Biochemist: A proline in a loop near the C-terminus stands out at this site on a META domain-containing protein from Actinomycetota. The binder is a nanobody, and numbering runs sequentially along each chain.

The target is: MRKIVLSVIASAALFLAGCTNPPVQSFEGKWLLTSATDAQGTWADGVVGATLVTIEDDHISGQICNNWGGDIAITGSTVVVGSLYSTKMACDKPDGIMDLEMRFLDDLSLVTSIELVDGTLHLSGGPVDLEFVSDPTS

The starting nanobody is: QVQLQESGGGLVQAGGSLRLSCAVSGISGIPTHSYWYRQAPGKQRELVAIILISGKALYADSAKGRFTISRDNTKNTVYLQMDNLKPEDTAVYYCNALYSNEFYWGQGTQVTVSS

Backbone model:
Amino acid sequence: MRKIVLSVIASAALFLAGCTNPPVQSFEGKWLLTSATDAQGTWADGVVGATLVTIEDDHISGQICNNWGGDIAITGSTVVVGSLYSTKMACDKPDGIMDLEMRFLDDLSLVTSIELVDGTLHLSGGPVDLEFVSDPTS
Amino acid sequence: QVQLQESGGGLVQAGGSLRLSCAVSGISGIPTHSYWYRQAPGKQRELVAIILISGKALYADSAKGRFTISRDNTKNTVYLQMDNLKPEDTAVYYCNALYSNEFYWGQGTQVTVSS
Repeated sequence: MRKIVLSVIASAALFLAGCTNPPVQSFEGKWLLTSATDAQGTWADGVVGATLVTIEDDHISGQICNNWGGDIAITGSTVVVGSLYSTKMACDKPDGIMDLEMRFLDDLSLVTSIELVDGTLHLSGGPVDLEFVSDPTS
Repeated sequence: QVQLQESGGGLVQAGGSLRLSCAVSGISGIPTHSYWYRQAPGKQRELVAIILISGKALYADSAKGRFTISRDNTKNTVYLQMDNLKPEDTAVYYCNALYSNEFYWGQGTQVTVSS
């Protein structure tokens, strides 16, 4: 009785055709408002020095007169802006800062899209279009 | 290495004009955005003007109507034309460039406006 055991080691080279995910676009950072348009028209077209926005850890925040913020959820170019909170200070300088704050936060609450194009951050939704540039001082 | 060099600062009487230059070297192409900031003694650094990669110019309220930002892409140089200067414009002026998702600062140039 001769048992011949042929062990054929078939080396299957597993070629993992992995789906490479596209690079995740990061919107985190500090952002200066440079343009703002809503249903009532363009109300900022320049540097709005009091409007510095921070995006970090699924949160958007800043200070115009008041400290304000809220949670955000980003999926691709879609953003859901949660309820925005604000402190309750009154400011009289610069002139119009309280009206600017109210209009900015109302517009931000309507945002549904987020894109970064050539170093310009775009937040948009319906008639709202907010444009920002990166803040180098931070 | 990316370098920004400001020039054109100096002493000027109120109502006068200066042109600042910011020469950018060590990059391919042009910056994504270029900025002018200023810092007066005892004050925080403040934004003066921005020129976007598109060539769109944006100004702080203190600069509107008096200052003009421009760019010469062949020299890779950004300019700030400052007209009708006031003593309140006295500051160190800094250029800054956004390039490859990083910020680069110049050393600054002093502008002094006498009354």

Structural biologist: That is the target's Pro136, surrounded by the binder's Tyr35, Tyr37, Asn96, Phe103 and Trp105. All structures and binding effects here are computed, not measured.

Biochemist: What about histidine 33 to glutamine with phenylalanine 103 to histidine?

Structural biologist: His33 hydrogen-bonds to the target's Thr120 and the backbone of Asp118 and Gly119, while Phe103 lies against target residues 134 to 136. The candidate ranks better and becomes the template for further mutations. Gln33 keeps those bonds, and His103 adds one to the target's Ser134, which may help, though neither mutation is tested alone.

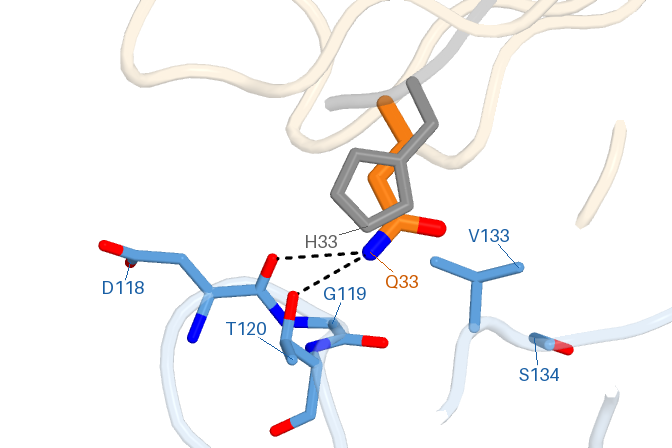
Histidine 33 to glutamine near Asp118, Gly119 and Thr120, with the old side chain gray, the new one orange and target residues blue. In every panel, a dashed line is a polar contact in that particular model; the text follows the consensus of the predictions, so the two can differ.

Biochemist: And threonine 32 to tyrosine with leucine 52 to phenylalanine?

Structural biologist: Thr32 rests on the target's Asp118, and Leu52 grazes its Val133. This ranks far worse. No reliable binding arrangement emerges, perhaps because the rings need too much room.

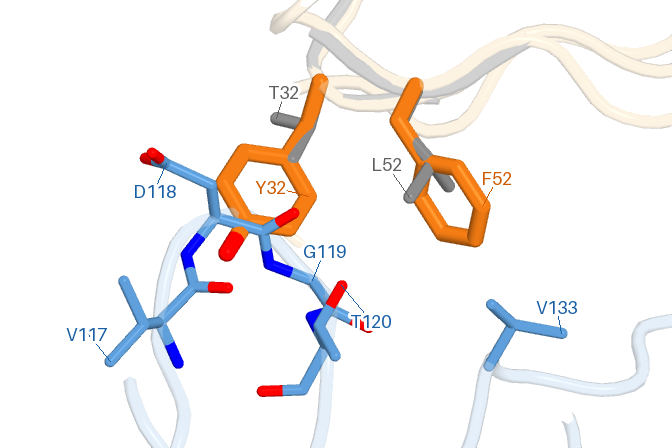
Threonine 32 to tyrosine and leucine 52 to phenylalanine, overlaid on the template's pose near Asp118 and Val133.

Biochemist: Leucine 58 to valine with tyrosine 99 to isoleucine?

Structural biologist: Leu58 touches the target's Thr34, while Tyr99 has no lasting partner. The pair ranks better and is kept. Ile99 stays clear, but Val58 also meets the target's Gly46, Val47 and Val48, suggesting that a compact side chain nestles against this loop.

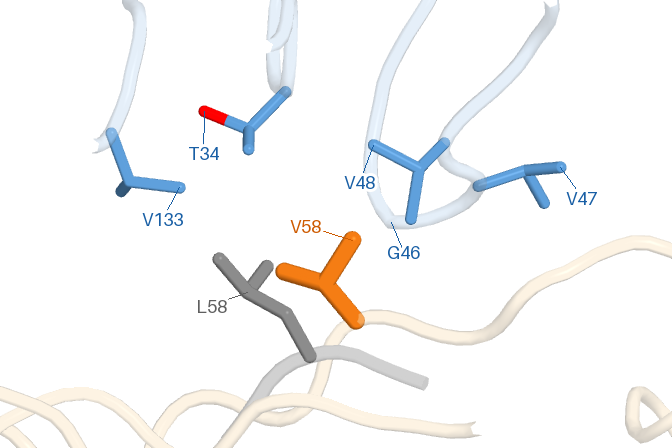
Leucine 58 to valine beside Thr34, Gly46, Val47 and Val48.

Biochemist: What does threonine 32 to serine do?

Structural biologist: Thr32 leans on the target's Asp118, and replacing it ranks worse. Serine hardly reaches that residue, probably for want of the methyl group.

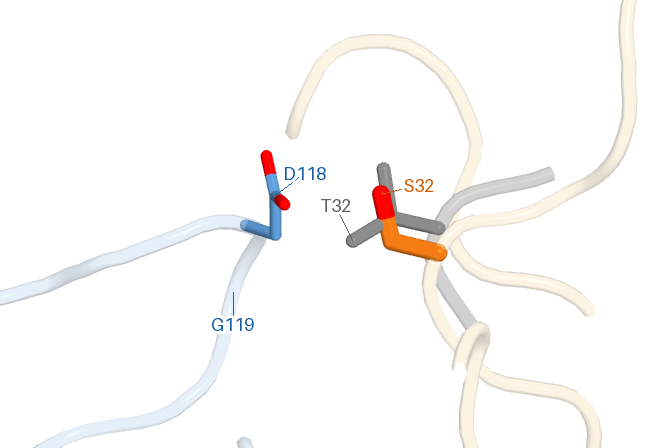
Threonine 32 to serine near Asp118 and Gly119.

Biochemist: Threonine 32 to tyrosine with alanine 57 to threonine?

Structural biologist: Alongside Thr32's contact with the target's Asp118, Ala57 brushes its Gly46. The candidate ranks far worse. Neither replacement holds a contact, and the binder's Gln33 loses much of its grip, so the ring may disturb CDR1.

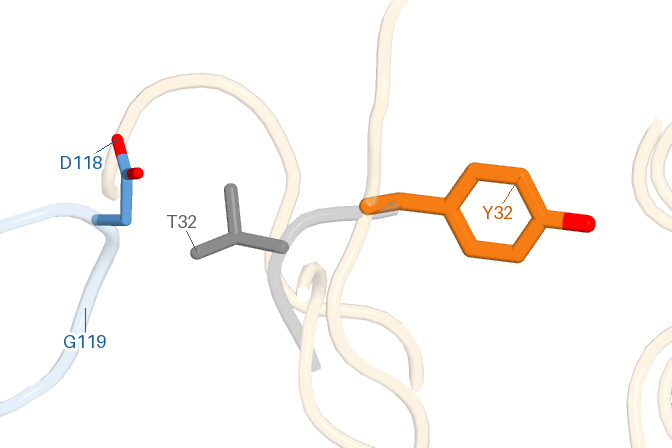
Threonine 32 to tyrosine near Asp118 and Gly119.

Biochemist: How about tyrosine 35 to aspartate with asparagine 96 to threonine?

Structural biologist: Both old residues touch the target's Pro136, and Tyr35 hydrogen-bonds to its Ser134 backbone. Together the mutations rank far worse. The replacements scarcely reach the proline and the nanobody shifts, plausibly because that ring loses its cover.

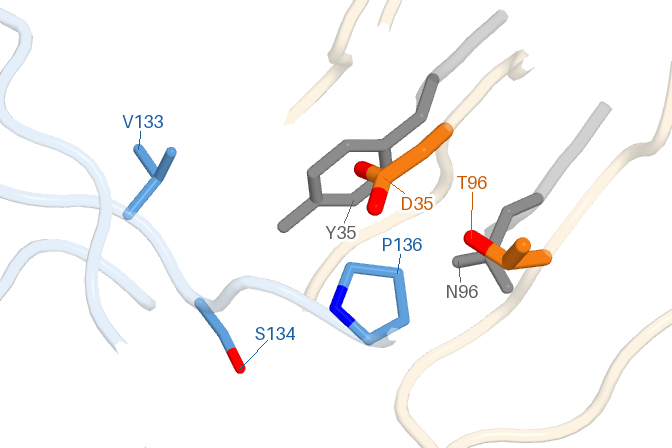
Tyrosine 35 to aspartate and asparagine 96 to threonine around Ser134 and Pro136.

Biochemist: Threonine 32 to isoleucine with tyrosine 35 to lysine?

Structural biologist: Thr32 meets the target's Asp118, and Tyr35 its Ser134 and Pro136. This one ranks far worse. The complex has no dependable geometry, so the contacts cannot assign blame.

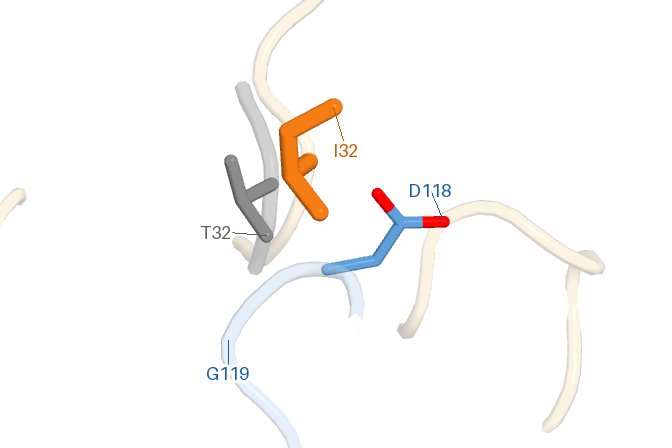
Threonine 32 to isoleucine, overlaid on the template's pose near Asp118 and Gly119.

Biochemist: And tyrosine 35 to phenylalanine with valine 58 to tyrosine?

Structural biologist: Tyr35 bonds to the target's Ser134 and covers Pro136; Val58 lies along its Thr34 and residues 46 to 48. The result ranks far worse. Phe35, lacking the hydroxyl, touches only the target's Val133, and Tyr58 loses its Val47 and Val48. Either loss could matter.

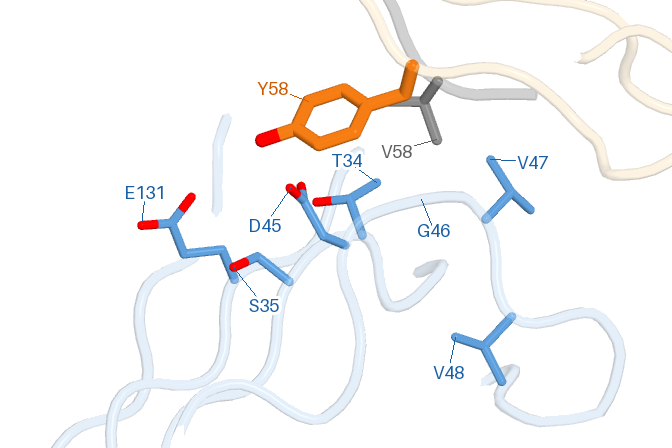
Valine 58 to tyrosine near Thr34, Gly46, Val47 and Val48.

Biochemist: What happens with isoleucine 53 to lysine?

Structural biologist: Ile53 sits against the target's Asp118. Lysine ranks better and enters the template. It only skims the aspartate, so longer-range charge attraction may contribute. The binder's Gln33 also regains a bond to the target's Thr120, and Ile50 reaches its Val133.

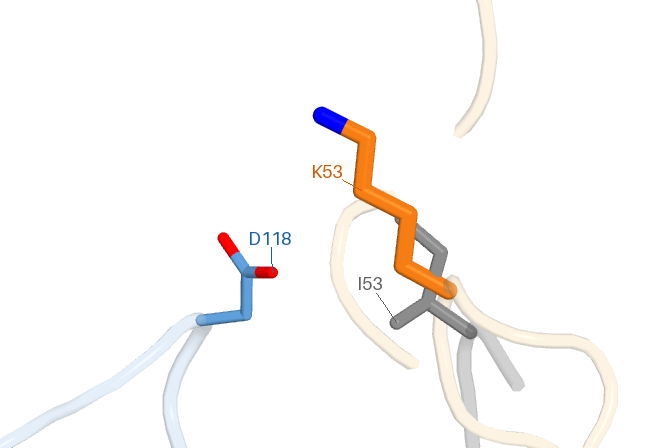
Isoleucine 53 to lysine beside Asp118.

Biochemist: Isoleucine 50 to threonine with lysine 53 to threonine?

Structural biologist: Ile50 contacts the target's Val133, and Lys53 skims its Asp118. The candidate ranks worse. Contacts look unchanged, though losing hydrophobic surface or positive charge could explain it.

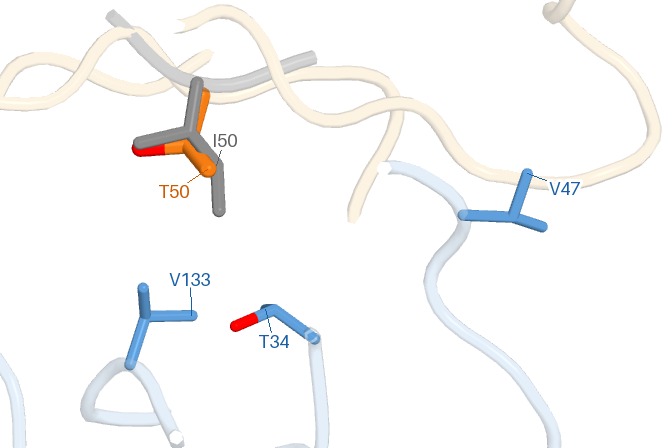
Isoleucine 50 to threonine near Thr34, Val47 and Val133.

Biochemist: And threonine 32 to tyrosine alone?

Structural biologist: Thr32 still rests on the target's Asp118. Tyrosine ranks worse. It finds no stable partner, and the binder's Gln33 loses its bond to that aspartate's backbone, even as Lys53 gains a salt bridge. The ring itself seems ill-suited here.

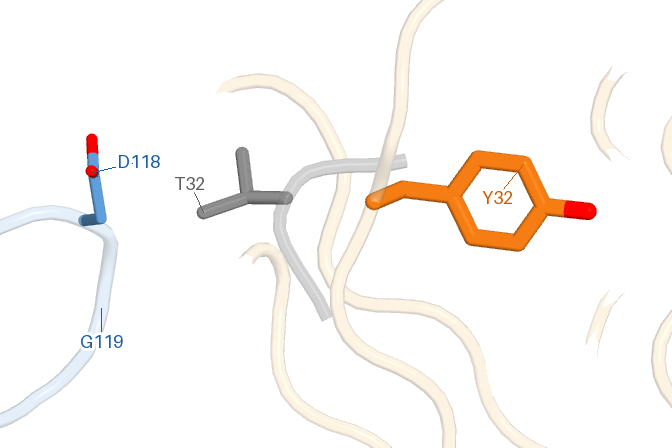
Threonine 32 to tyrosine beside Asp118 and Gly119.

Biochemist: Tyrosine 35 to tryptophan with leucine 98 to aspartate?

Structural biologist: Tyr35 bonds to the target's Ser134 backbone, and Leu98 brushes its Gly119. The combination ranks far worse. Trp35 still covers the target's Pro136 but lacks the hydrogen bond, while Asp98 touches nothing consistently. Aromatic bulk may not be enough.

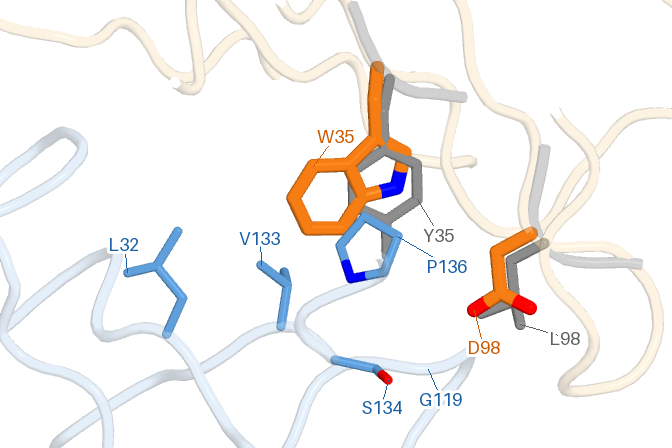
Tyrosine 35 to tryptophan and leucine 98 to aspartate near Gly119, Ser134 and Pro136.

Biochemist: What about histidine 103 to lysine?

Structural biologist: His103 hydrogen-bonds to the target's Ser134 and lies on Pro136. Lysine ranks far worse. It still touches the proline but bonds to the target's Asp135 backbone instead, and the binder's Tyr37 loses its own bond there. A ring probably fits better than a flexible chain.

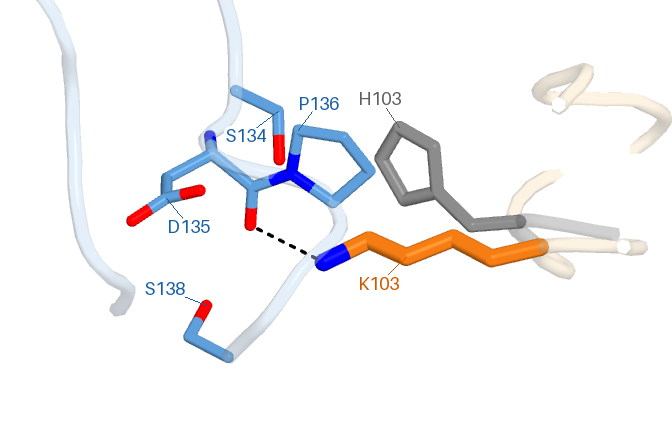
Histidine 103 to lysine beside Ser134, Asp135 and Pro136.

Biochemist: Asparagine 96 to leucine?

Structural biologist: Asn96 borders the target's Pro136, and the mutation ranks worse. Leucine keeps that contact, so local packing offers no explanation, though the binder's Tyr59 loses a backbone bond to the target's Val47.

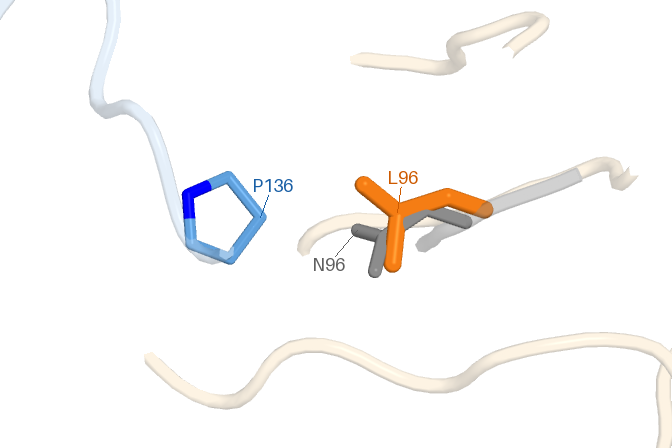
Asparagine 96 to leucine beside Pro136.

Biochemist: Threonine 32 to aspartate with leucine 98 to asparagine?

Structural biologist: Thr32 touches the target's Asp118, and Leu98 grazes its Gly119. The pair ranks better and is carried forward. Asp32 stays against Asp118 despite their like charges, while Asn98 brushes the target's Gly119 and Ser134. The binder's Lys53 now contacts Asp118 more fully and may offset the repulsion, but the contacts do not clearly explain the gain.

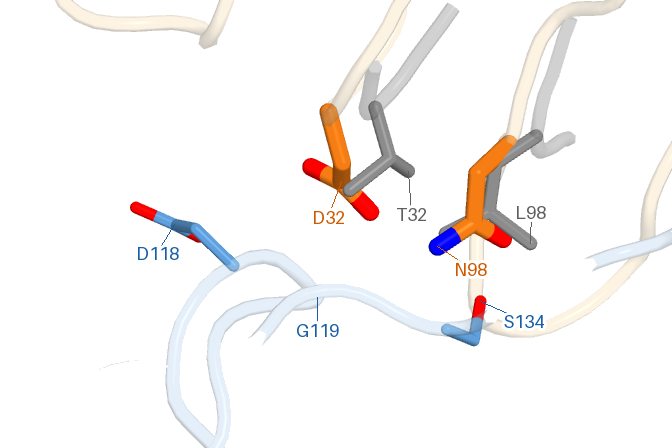
Threonine 32 to aspartate and leucine 98 to asparagine near Asp118, Gly119 and Ser134.

Biochemist: And tyrosine 59 to phenylalanine with serine 100 to arginine?

Structural biologist: Tyr59 pairs backbone to backbone with the target's Gly46, while Ser100 has no steady contact. This ranks better and becomes the template. Phe59 adds a backbone bond to the target's Val48, perhaps through a subtle repositioning. Arg100 stays clear, although its charge might suit this acidic target.

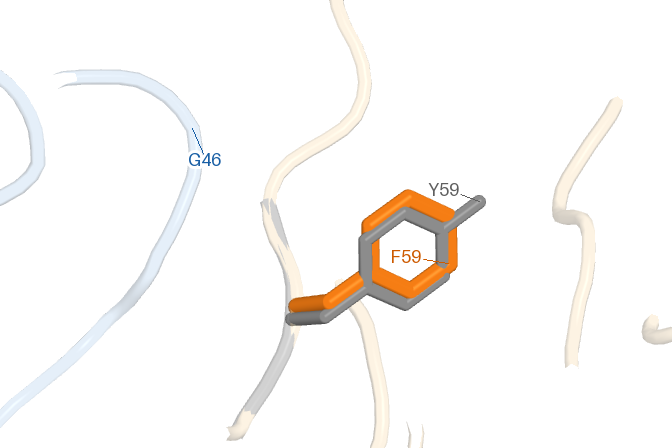
Tyrosine 59 to phenylalanine beside Gly46.

Biochemist: Which design comes out on top?

Structural biologist: That one ranks far better than the start, with a confidently predicted interface. It carries Asp32, Gln33, Lys53, Val58, Phe59, Asn98, Ile99, Arg100 and His103.

Its sequence is: QVQLQESGGGLVQAGGSLRLSCAVSGISGIPDQSYWYRQAPGKQRELVAIILKSGKAVFADSAKGRFTISRDNTKNTVYLQMDNLKPEDTAVYYCNANIRNEHYWGQGTQVTVSS

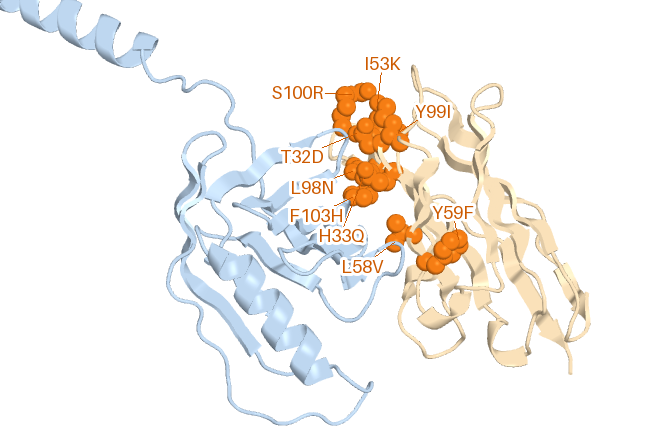
The whole final complex, with the target pale blue, the binder pale orange and side chains that differ from the start as orange spheres.

Biochemist: So what does this target want?

Structural biologist: The predictions favor enclosing its Pro136 with the binder's Tyr35, Tyr37, Asn96, His103 and Trp105, with Tyr35 and His103 also hydrogen-bonding to its Ser134. Near the target's Asp118, they favor a binder with threonine or aspartate at 32, a hydrogen-bonding side chain at 33 and lysine at 53. Along the target's 45 to 48 loop, the binder keeps Lys56 salt-bridged to Asp45, a compact valine at 58 and backbone pairing at 59.

In the binder, they disfavor tyrosine or serine at 32, leucine at 96 and lysine at 103. Every candidate replacing Tyr35 also ranks far worse, though each carries a second mutation.